Client: My target is a DUF4279 domain-containing protein: MGLINRCEASIRLFGDDLIPEEVCRLFGHFPSKAWMKGYQYTTSSGATVLRKTGAWILDADLSETGDFDGQISQLLAQIPIGTDVWLELGKRFEIDIYCGWFMHGSSEGVAISPQSLLMLGERNIALSVEIYASFNDE

My starting nanobody is: EVQLVESGGGLVQPGGSLTLSCAASGSLSSFDALAWYRQAPGKKRELVAGIFSSDETIYMDSVKGRFTISRDNAKNSVYLQMNSLRAEDTAVYYCAALRLKPEWQIYWGQGTLVTVSS

Predicted starting complex, target first:
């Protein structure tokens, strides 16, 4: 089983009633990206993008790419709120850790430690993985 | 467009103190939050301290009790008082202004180097 060469993890909250500043105050941290439902912006090409739900997203440190456990630990350590607070948030918002998995071979895998799984489970935080296939020597 | 200019960085001994200043080209009251970030060599830029328009503050754990963020809207300035400095506080410090509308946007200063060394 090959190892992942690159993993880009984020913690994400989504919800129609999400107010980014309130999440910042609760978490004691600013996001990488955030918006309220209904916000619109125009891309450089002139297209209009409408935000269909609110979001608060914090990206992990990219210097630790390929280390799922390390990135999960880093993200949760930056938001040192109690597990009871996470559980209350989960009643209002969809919460996950998102990991992009960039394959470099035909067969790859990753082990996620029991500690990481417990940390996510006790906070009711989902793990969402998007897998990008690799074509050898593009 | 807002411009942010940091000053006050320099070389300081462990245990020493330093005050960073950040001057804005426009009114700071137009932002939802102001912050200081830092970036040590080989590391991701990390939040150090933030202050909301309500004057509520947030701090990373490693600086709580040692660093204080404040602002002066009349001078369009934000400050970071750093006390009990340690070697691990060595980094380029960046002032940031944050606006939520239409989406979360961060406006960055150019940075000022703080070196904590004997």

How does it sit?

Consultant: Numbering each chain sequentially, binder residues A33, A35, L47, F52, I58, L98 and W104 gather around F30, on a target loop. CDR2 meets the target helix bearing E21, C24 and R25, while CDR3 reaches the strand around A34. The structures are modeled, so every binding effect here is predicted rather than measured. Each step builds on the template, the best design so far.

Client: How would you describe the impact of F52L with L100F on binding?

Consultant: Negligible, most likely, so the template stays. L52 keeps target R25 and F30 but loses E21 and C24, while F100 adds P20 and A34 to its E21 contact. Elsewhere, CDR3 loses a salt bridge and a backbone hydrogen bond. Gains and losses may cancel.

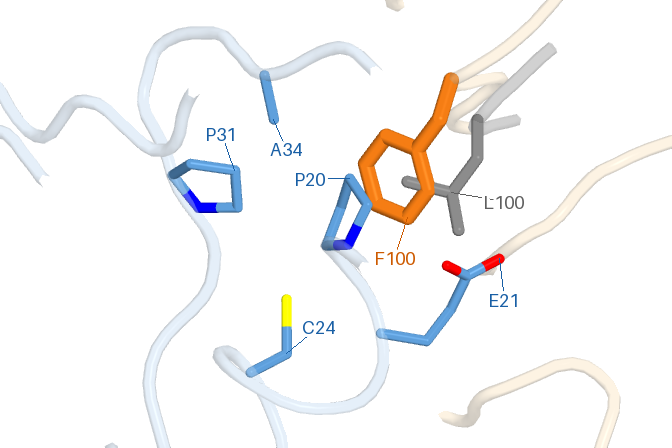
L100F beside target P20, E21 and A34, with the old side chain gray, the new one orange and target residues blue. Dashes in these pictures mark polar contacts in a single prediction; the discussion ignores those that don't recur across predictions.

Client: Following G50V and L100I, how does the binder compare with the template?

Consultant: It is predicted to bind far worse. In the template, G50 grazes target F30 and L100 rests against E21. The variant cannot be placed reliably, so its contacts offer no explanation.

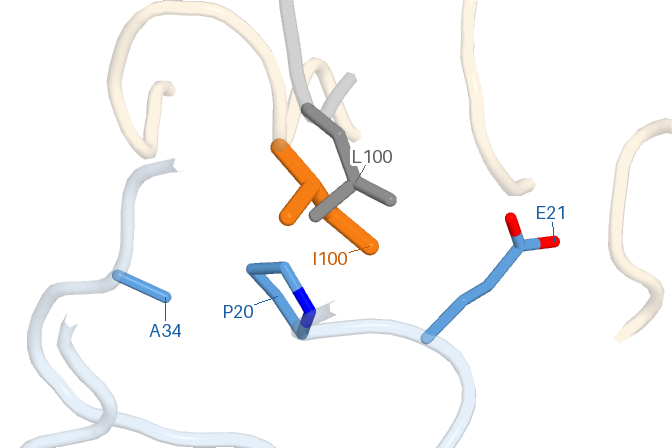
L100I beside target P20, E21 and A34.

Client: By your best estimate, does G50V alone strengthen, weaken or preserve binding?

Consultant: Weakens it greatly, by this estimate. Valine presses on target F30, while binder I58 loses its hold on that ring. Glycine has no side chain, and probably leaves room that F30 needs.

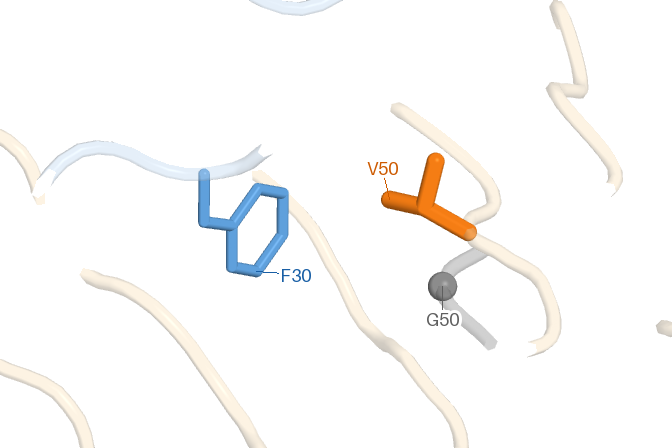
G50V beside target F30.

Client: Is the binder worse after S54D?

Consultant: No, it is predicted to bind better, and becomes the template. Serine at this CDR2 position has no lasting contact, whereas aspartate forms a salt bridge with target R25. Pairing with that positive charge likely explains the gain.

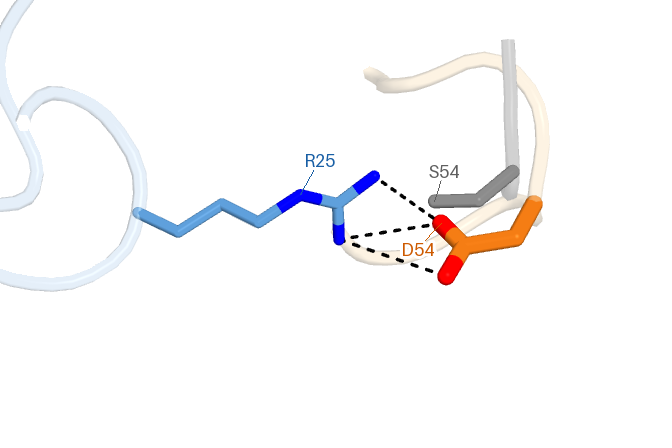
S54D beside target R25.

Client: Up, down or flat: how does F52Y with P102I affect binding?

Consultant: Down, in the prediction. Y52 loses target C24, although I102 keeps Y39 and adds a backbone hydrogen bond with M36. Tyrosine's hydroxyl may fit poorly against the helix, but either mutation could be responsible.

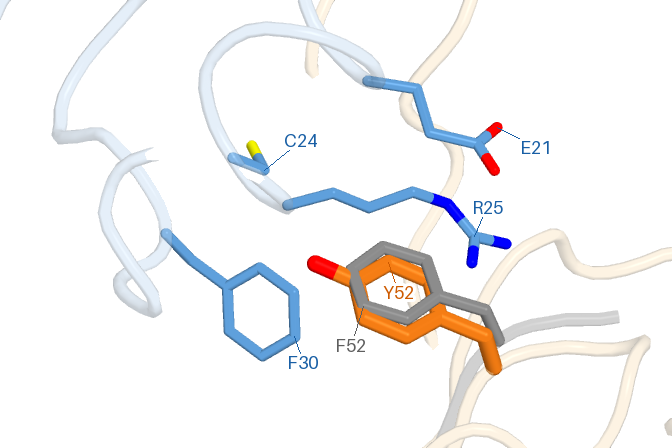
F52Y beside target E21, C24, R25 and F30.

Client: Does E56G show enhanced affinity over the template?

Consultant: No, predicted affinity is comparable, and the template keeps E56. Glycine gives up this CDR2 residue's salt bridge with target R25. That bridge seems dispensable, perhaps because binder D54 already pairs with the same arginine.

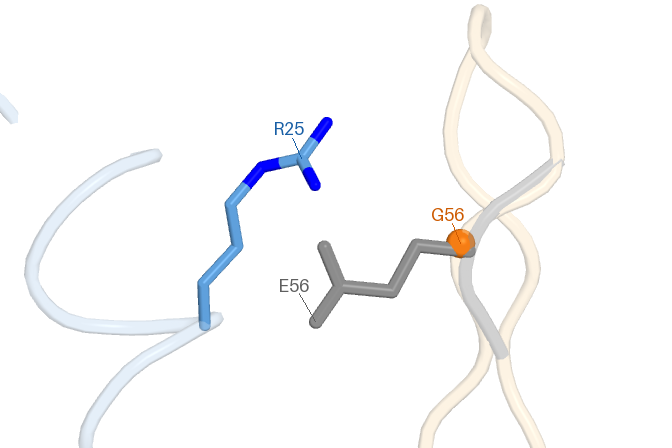
E56G beside target R25.

Client: What impact do E56V and L98I have on binding?

Consultant: Positive, most likely, and both enter the template. V56 only brushes target R25, giving up the salt bridge, while I98 in CDR3 lies against F30 as leucine does. Binder M60 gains target H29, and binder W104 trades C24 for K33. Isoleucine's branching may suit the ring better, though neither mutation can take sole credit.

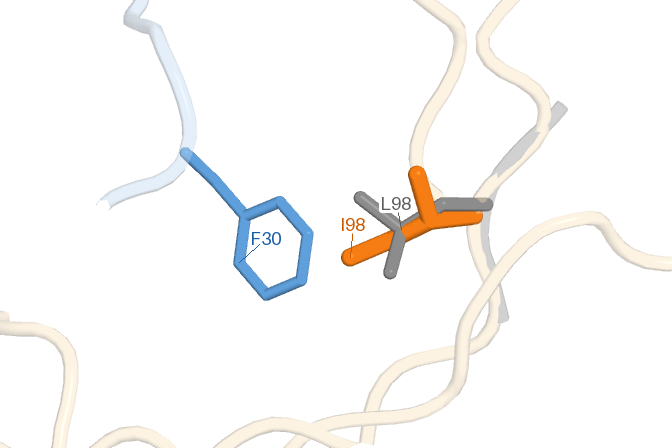
L98I beside target F30.

Client: Following D54F, how does binding compare with the template's?

Consultant: It is expected to be far worse. The salt bridge with target R25 disappears, and phenylalanine finds no stable partner. Leaving a bulky, nonpolar ring unpaired may add to the cost of losing the charge.

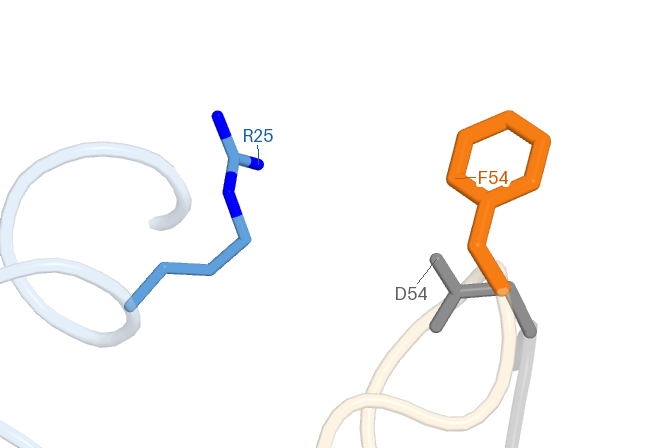
D54F beside target R25.

Client: Would you estimate that A33V with F52H strengthens, weakens or preserves binding?

Consultant: Weakens it sharply, by this estimate. In the template, A33 in CDR1 and F52 in CDR2 both touch target F30. The variant has no dependable pose, so crowding by valine and the greater polarity of histidine are only possible causes.

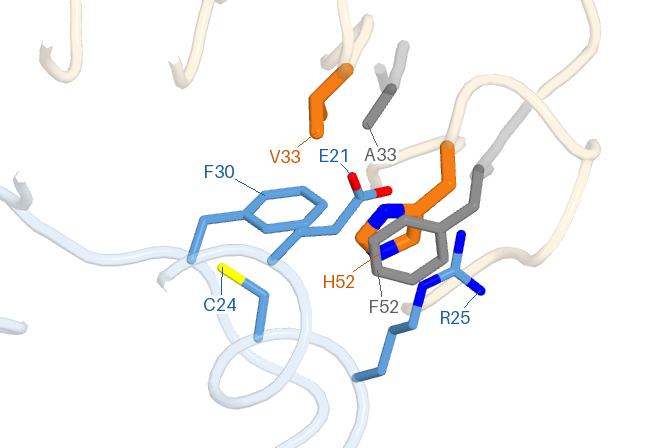
F52H and A33V beside target E21, C24, R25 and F30.

Client: Does I58V make a worse binder than the template?

Consultant: Yes, it is predicted to bind worse. Isoleucine in CDR2 spans target G28, H29 and F30, while valine, one carbon smaller, reaches only G28. New contacts from binder K44 and K101 apparently cannot make up for the looser fit on this loop.

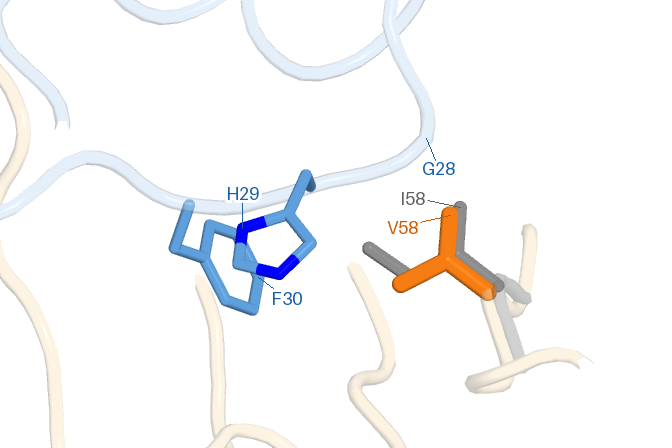
I58V beside target G28, H29 and F30.

Client: Up, down or flat for P102L with E103V?

Consultant: Flat, as modeled, so neither is kept. In CDR3, L102 loses target Y39 but retains the backbone hydrogen bond with M36. V103 still lies against W35 and Y39 without glutamate's salt bridge to R51, suggesting that this charge is not essential.

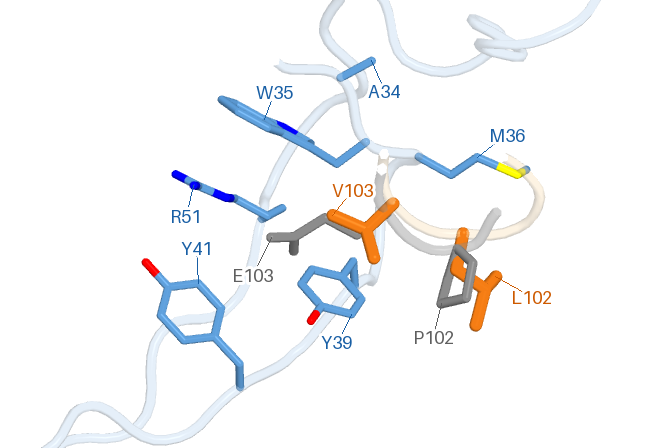
E103V and P102L beside target W35, M36, Y39 and R51.

Client: Does D32S with F52V enhance affinity?

Consultant: No, predicted affinity is greatly diminished. S32 in CDR1 replaces a like-charge encounter with target E21 by a hydrogen bond, which looks helpful. However, V52 loses target C24, and binder P102 loses its backbone bond with M36. Removing the aromatic ring may outweigh any relief, but this step does not separate the mutations.

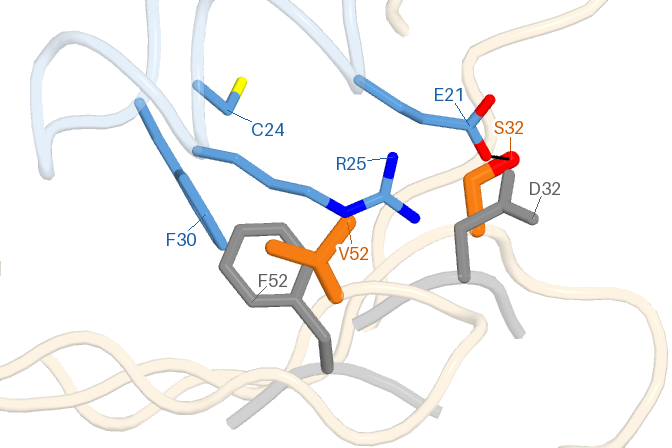
F52V and D32S beside target E21, C24, R25 and F30.

Client: How would you describe the impact of A35R?

Consultant: Strongly negative for binding, most likely. The small CDR1 alanine sits against target F30, and with arginine no trustworthy pose emerges. A long, charged side chain probably cannot fit in that nonpolar space.

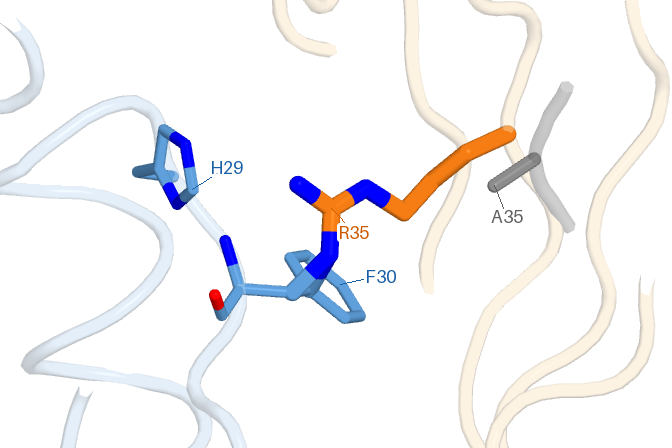
A35R beside target H29 and F30.

Client: Following E103A and W104Y, how does the binder compare?

Consultant: It is predicted to bind better, and both join the template. A103 keeps target W35 and Y39 while dropping the R51 salt bridge. Y104 gives up F30, but adds contact with S32 and a hydrogen bond to the P31 backbone, retaining the backbone bond with A34. Tyrosine may suit this partly polar stretch, though the gain belongs to the pair.

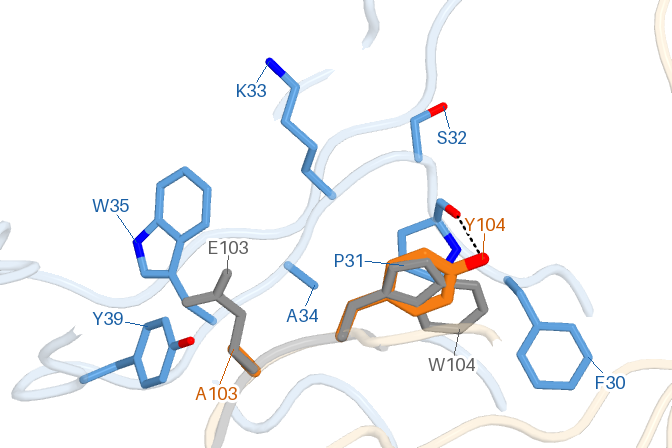
W104Y and E103A beside target F30, P31, S32, A34, W35 and Y39.

Client: What is your estimate for A33L with F52N: stronger, weaker or preserved binding?

Consultant: Much weaker, by this estimate. The mutations enlarge one neighbor of target F30 and make another smaller and polar. That could disrupt the ring's nonpolar surroundings, but there is no convincing pose to check.

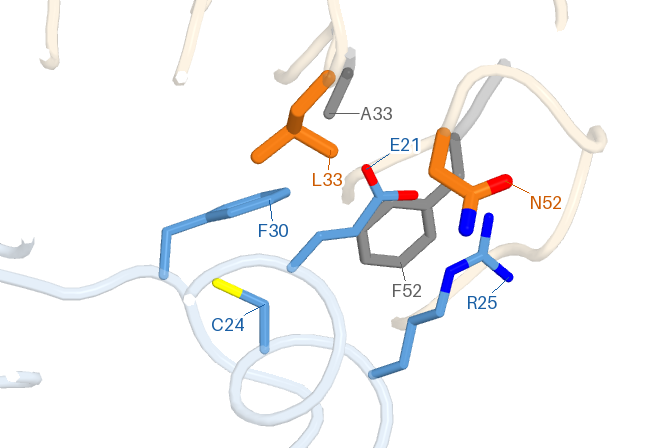
F52N and A33L, laid onto the earlier design's pose, beside target E21, C24, R25 and F30.

Client: Is the binder worse after A33M alone?

Consultant: Yes, far worse in the prediction. Methionine keeps alanine's contact with target F30 and adds C24, while binder M60 loses H29. Those contacts hardly explain such a drop. Crowding is plausible, since the variants with valine or leucine here also fare badly.

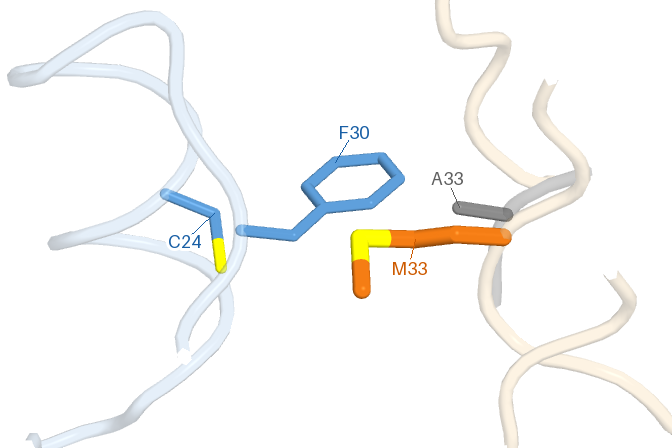
A33M beside target C24 and F30.

Client: Up, down or flat: how does Y104H affect binding?

Consultant: Flat, by prediction, so Y104 stays. Histidine preserves the packing against target P31, K33 and A34 and the bonds to the P31 and A34 backbones. At S32, a hydrogen bond to the backbone replaces packing. Either polar ring seems to serve.

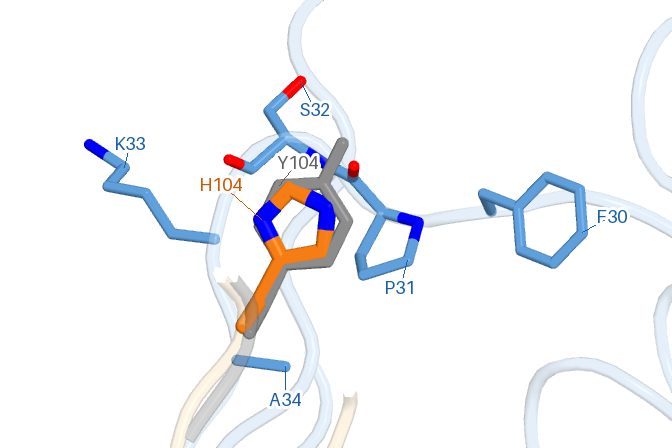
Y104H beside target P31, S32, K33 and A34.

Client: Which design is best overall?

Consultant: The one carrying S54D, E56V, L98I, E103A and W104Y. It is predicted to bind far better than the start, with a confidently modeled interface. Its sequence is: EVQLVESGGGLVQPGGSLTLSCAASGSLSSFDALAWYRQAPGKKRELVAGIFSDDVTIYMDSVKGRFTISRDNAKNSVYLQMNSLRAEDTAVYYCAAIRLKPAYQIYWGQGTLVTVSS

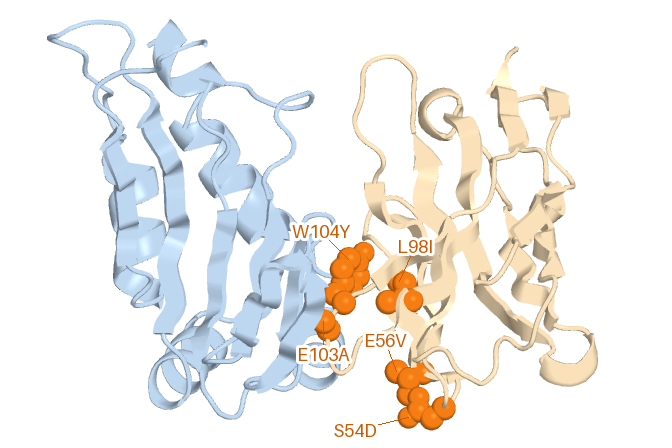
The final complex, with the target pale blue, the binder pale orange and side chains that differ from the start as orange spheres.

Client: What does this target want from a binder?

Consultant: The predictions favor a snug, nonpolar pocket for target F30. Binder A33, A35 and G50 stay small, apparently to leave room, while L47, F52, I58 and I98 supply the hydrophobic walls. They also favor a negative charge at binder position 54, facing target R25, and a ring at 104 that can hydrogen bond to the target backbone around P31. The salt bridges from binder positions 56 and 103 appear optional, and small nonpolar residues serve there.

They argue against enlarging binder positions 33, 35 or 50, shortening I58, or exchanging D54 for a nonpolar ring. Keeping F52 is prudent, although its replacements all come with a second mutation. Around F30, an added contact is no promise of better predicted binding, and side chain size seems to matter more.